Designing a minibinder against a universal stress protein

The target was a universal stress protein from Pseudomonadota.

Target sequence: MYNRILVPVDGSPTSERALSEAIRLARLCSGAIRLLHVVDPITHVTGFERPDIYASRIRPALLDAGAQLLARASERVAAAGVPADTALHESISERVSEVVVEQARAWGADLIVIGTHGRRGIDRVLLGSDAEMVVRTSPVPVLLVRASAGPGTP

Starting binder sequence: GNRTVTVKVIAEDDRLIVGITVDDDDDEPDYIFAFPEKKSDGPHFTVTIRKDDKKAIITIKLKNGKTLKFIIFFDDDDDDYFLAFFEEDDDD

All structures and outcomes here were computed rather than measured, with the effect of each change inferred from a prediction of the complex.

1. Judged against the starting design, the F82I variant's predicted hold on the target was neither firmer nor looser. In binder strand 7, F82 lay against the target's helical residues R24, L25 and L28, whereas the smaller isoleucine reached only L28. A salt bridge from binder D26 to target R146 also disappeared. The ring's broader coverage seemed dispensable, but the starting design remained the running best.

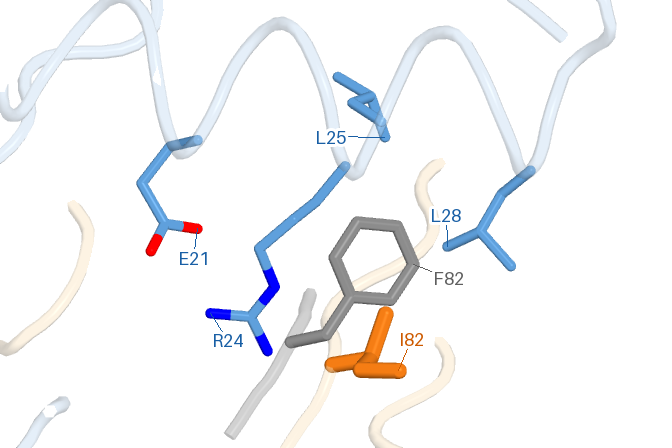
F82I near target E21, R24, L25 and L28, with the old side chain in gray, the new one in orange and target residues in blue. Each close-up shows one of several predicted models, with close polar atoms joined by dashes; a bond that most other predictions lack is treated as absent in the text.

2. Predicted affinity after P36A was sharply reduced. P36, in binder strand 3, rested against target loop residue V140, and with alanine the binder could no longer be placed reliably. Proline's ring may have supplied both a nonpolar contact and a useful restraint on the backbone. Proline stayed.

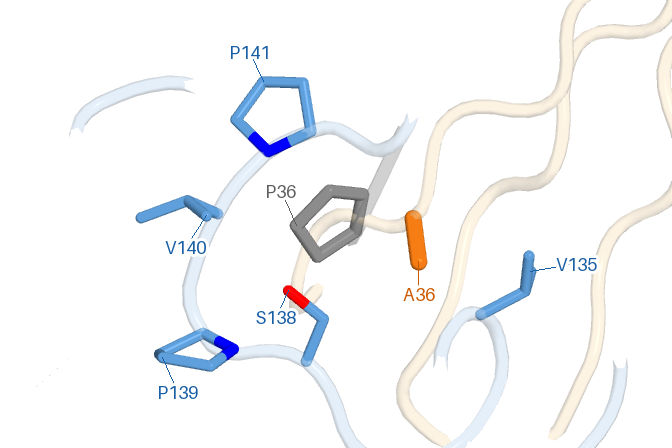
P36A with target V135, S138, P139, V140 and P141.

3. P36W was predicted to be detrimental to binding, relative to the running best. Tryptophan offered more nonpolar surface than the proline that had met target V140, yet the binding arrangement again became uncertain, and the change was dropped. With both a small and a large replacement faring worse, proline's particular shape probably mattered more than its size.

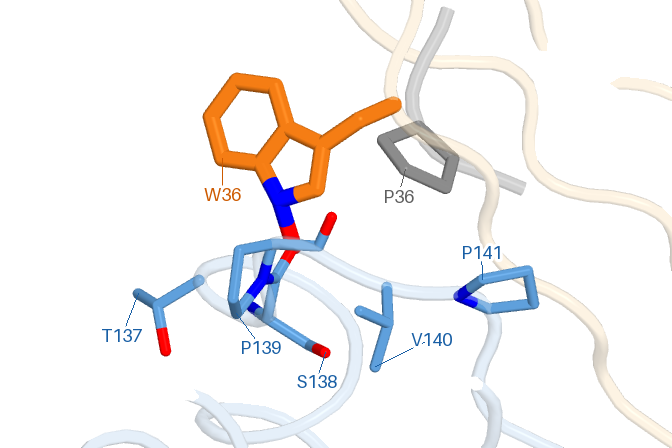
P36W with target T137, S138, P139, V140 and P141.

4. With D27M, the modelled hold on the target was about as firm as the running best's. Binder loop residue D27 only grazed target G121, and methionine found no consistent partner. A hydrophobic side chain presumably had little to offer without a surface to cover. The change was not kept.

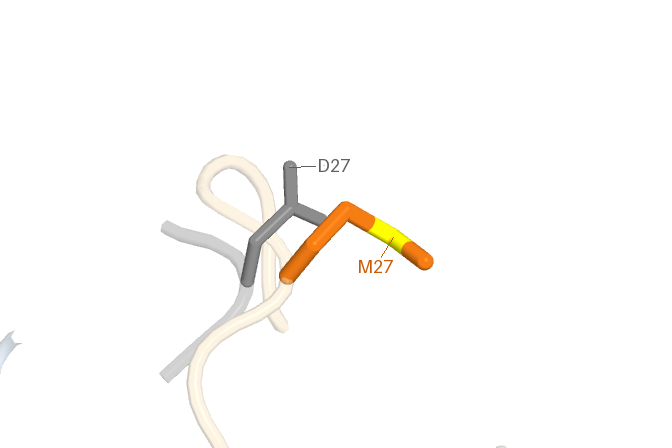
D27M, with no target residue close enough to be drawn.

5. Computed affinity after E28W was essentially unchanged. In the binder loop, E28 touched target R119 and formed a salt bridge with target R146. Tryptophan spread across target T116, V125, L126, L127 and R146, with a backbone hydrogen bond to R146. The added packing may merely have offset the lost charge pairing, and glutamate was retained.

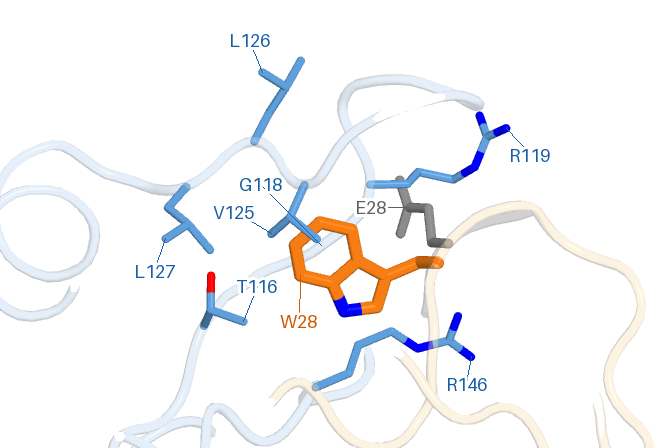
E28W among target T116, G118, R119, V125, L126, L127 and R146.

6. Relative to the running best, A84E was predicted to benefit binding. In binder strand 7, alanine had scarcely reached target L25 and L28, while glutamate settled against L28. No new salt bridge appeared, so the gain may have come from glutamate's methylene groups meeting the leucine: charged side chains can also provide packing. This variant became the running best.

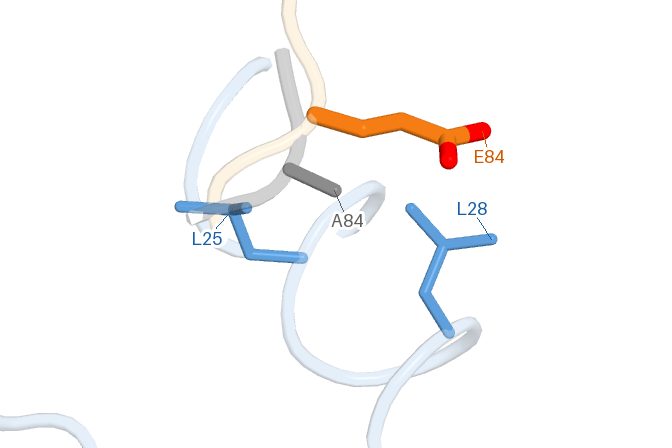
A84E beside target L25 and L28.

7. The D27Y variant's predicted grip was neither tighter nor looser than the running best's. Aspartate brushed target R120 and G121, and tyrosine made no lasting contact. Elsewhere, binder K8 lost touch with target I122, and binder E28 with target G118 and R119, at no apparent cost. As with methionine, the side chain at position 27 seemed to matter little, and aspartate stayed.

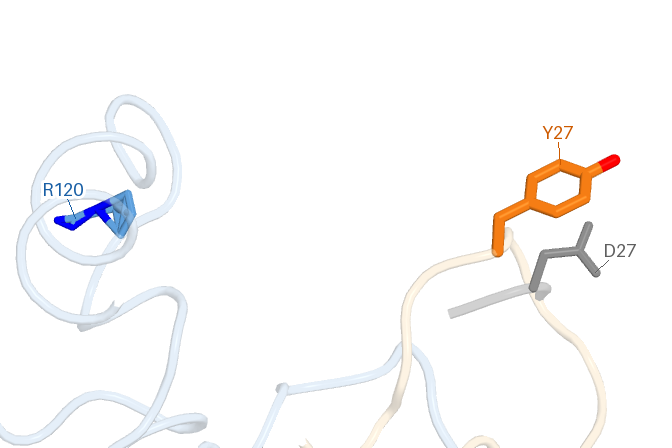
D27Y near target R120.

8. Expected affinity after D30E was reduced. In binder strand 3, either acid made a backbone-to-backbone hydrogen bond and a salt bridge with target R146, although binder E28 lost contact with target G118 in the variant. Glutamate's extra methylene may have made the same pairing less comfortable, but the contacts did not establish this. The change was discarded.

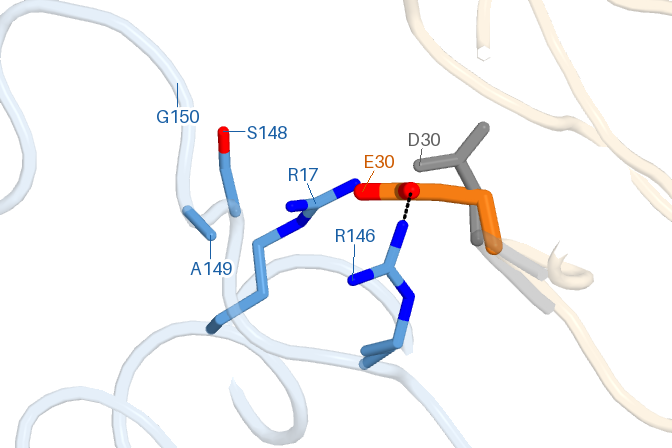
D30E with target R17, R146, S148, A149 and G150.

9. L16I was computed to be beneficial for binding, compared with the running best. Neither side chain at this position in binder strand 2 touched the target consistently, though binder F85 gained contact with target L25. Beta-branched residues such as isoleucine favor strands, so an indirect effect through the binder's fold was plausible. L16I was carried forward with A84E.

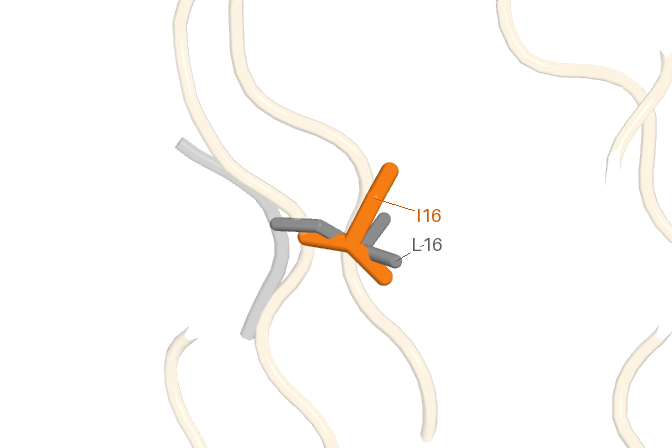
L16I, with no target residue near enough to be shown.

10. When D30E was tried on the new running best, the predicted hold was looser. The backbone hydrogen bond and salt bridge to target R146 survived. The losses lay elsewhere: binder F33's contact with target P141, binder D80's salt bridge to target R17, and binder L83's backbone hydrogen bond to target E21. The longer acid may have shifted how the binder sat, and it was not kept.

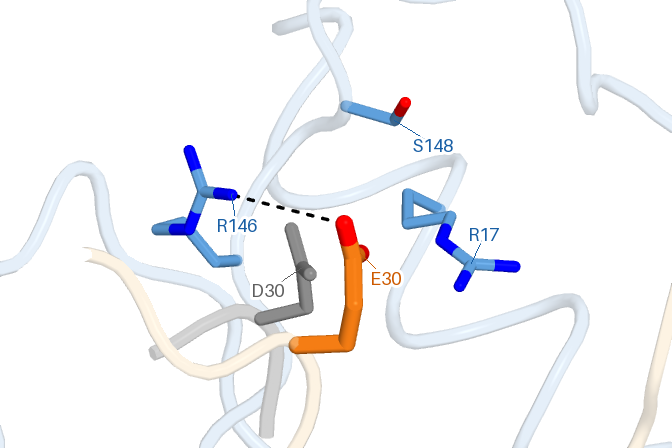
D30E with target R17, R146 and S148.

11. Modelled affinity after F33Y was improved. The ring, in binder strand 3, still lay against target P141 and L143, while tyrosine added a hydrogen bond to target Y2. Gaining a polar partner without giving up the ring's packing was the likely advantage. Elsewhere, binder D26 gained a salt bridge to target R146, binder P36 exchanged target P141 for P139, and binder A34 lost contact with target V135. F33Y joined the running best.

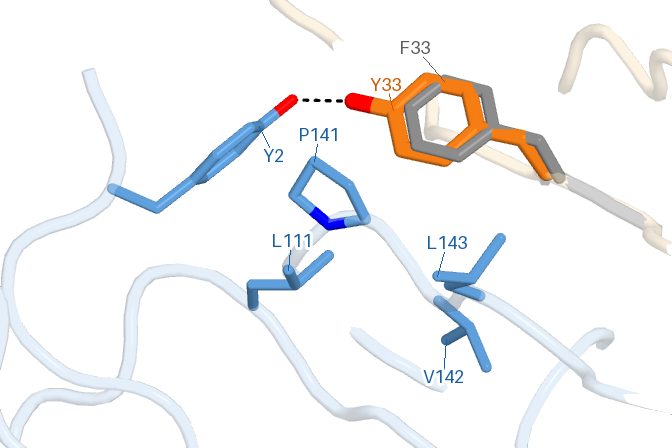
F33Y among target Y2, L111, P141, V142 and L143.

12. D30E, made in the design carrying Y33, was again predicted to be detrimental to binding. Glutamate preserved the bonds to target R146 but lacked aspartate's contact with target A149. Binder I10 gained contact with target D123, and binder D27 a backbone hydrogen bond with target G121, without making up the difference. The same outcome in three backgrounds, with differing side effects, suggested that aspartate's shorter reach suited this site. D30 stayed.

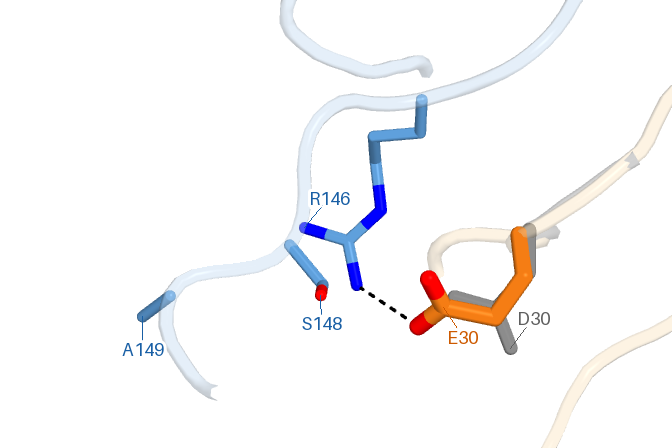
D30E with target R146, S148 and A149.

13. Judged against the running best, the E84D variant's computed hold was looser. Both acids touched target L28 from binder strand 7, so the contacts alone did not explain the result. Since glutamate outperformed both alanine and aspartate, its length probably mattered, and negative charge alone seemed insufficient. E84 was retained.

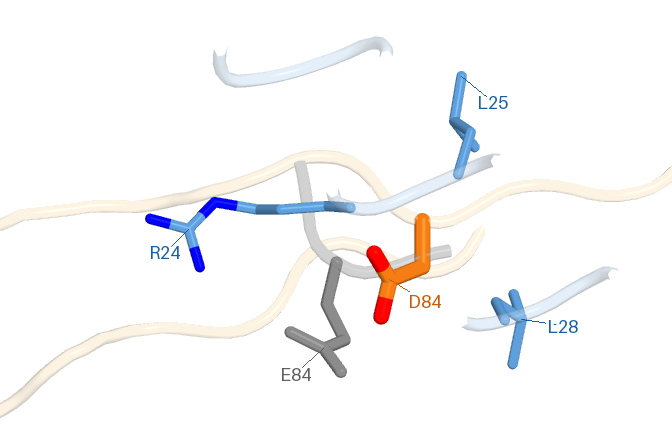
E84D beside target R24, L25 and L28.

14. Predicted affinity after R15G fell steeply. From binder strand 2, arginine lay along target helix residues V135 and R136 and hydrogen-bonded to their backbone. With glycine, no dependable arrangement of the complex emerged. Removing the side chain probably cost an anchor, and glycine's flexibility may also have unsettled the strand. R15 stayed.

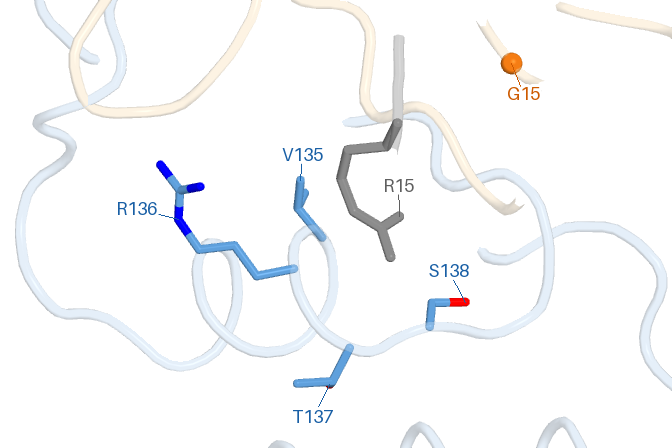
R15G laid onto the earlier design's pose, with target V135, R136, T137 and S138.

15. K8V was expected to be detrimental to binding, relative to the running best. In that design K8, in binder strand 1, had no persistent target partner, whereas valine met target I122. This new hydrophobic contact did not explain the outcome, and it showed that an added contact need not improve a design. Lysine was kept.

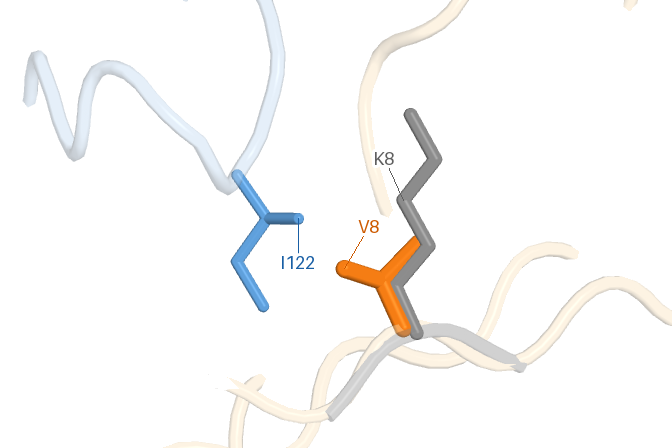
K8V beside target I122.

16. The F85I variant's predicted hold on the target was firmer than the running best's. By this stage F85, in binder strand 7, only skimmed target L28. Isoleucine instead nestled against target Y2, L25 and L143, where a loop, a helix and a strand came together. Its compact, branched shape probably fitted this largely nonpolar patch better than a flat ring did. The change was carried forward.

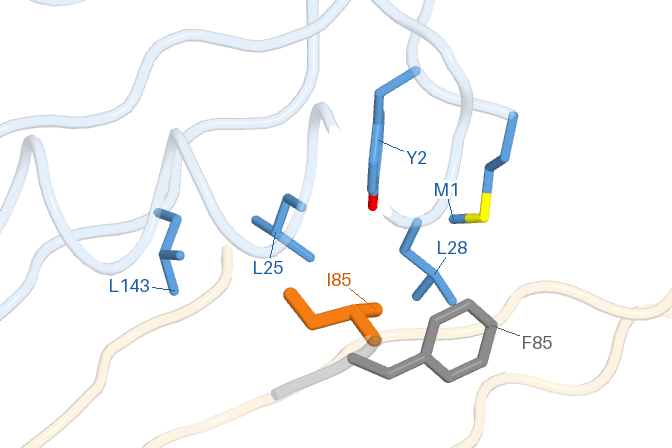
F85I among target M1, Y2, L25, L28 and L143.

The overall best design carried L16I/F33Y/A84E/F85I. It was predicted to bind far better than the starting design, and its interface was modelled with confidence.

Final binder sequence: GNRTVTVKVIAEDDRIIVGITVDDDDDEPDYIYAFPEKKSDGPHFTVTIRKDDKKAIITIKLKNGKTLKFIIFFDDDDDDYFLEIFEEDDDD

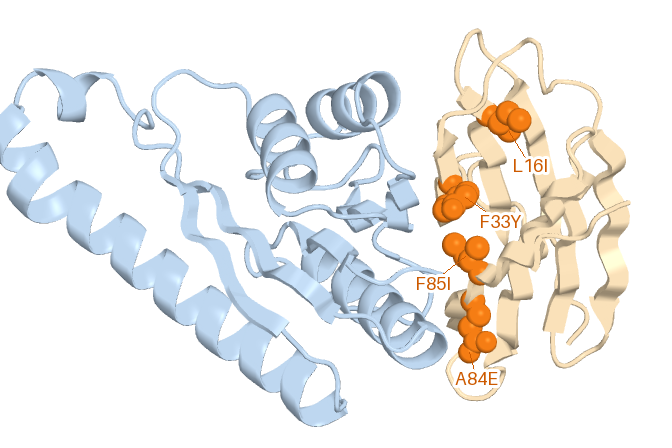
The whole final complex, with the target in pale blue, the binder in pale orange and side chains that differ from the start as orange spheres.

The predictions favored a binder that paired its own strand with the target's, joining the backbones of binder D30, I32 and A34 to target R146, L144 and V142. Along that binder strand, they preferred the short acid at 30, facing target R146, and tyrosine at 33, covering target P141 and L143 while hydrogen-bonding to Y2. They also favored proline at 36, against target V140. Binder Y31 hydrogen-bonded to target E21 and binder F35 touched target P141, though neither was varied.

Beyond that strand, the predictions favored arginine at binder position 15, reaching the backbone of target V135 and R136, with isoleucine beside it at 16 as probable indirect support. In binder strand 7, they preferred glutamate at 84, against target L28, and isoleucine at 85, against target Y2, L25 and L143.

The binder changes to avoid, by these predictions, were above all P36A and R15G, followed by P36W, D30E, E84D and K8V. The replacements tried at binder positions 27, 28 and 82 made little difference. Overall, the modelled interface appeared to reward side chains of suitable length and shape more than added bulk or hydrophobicity.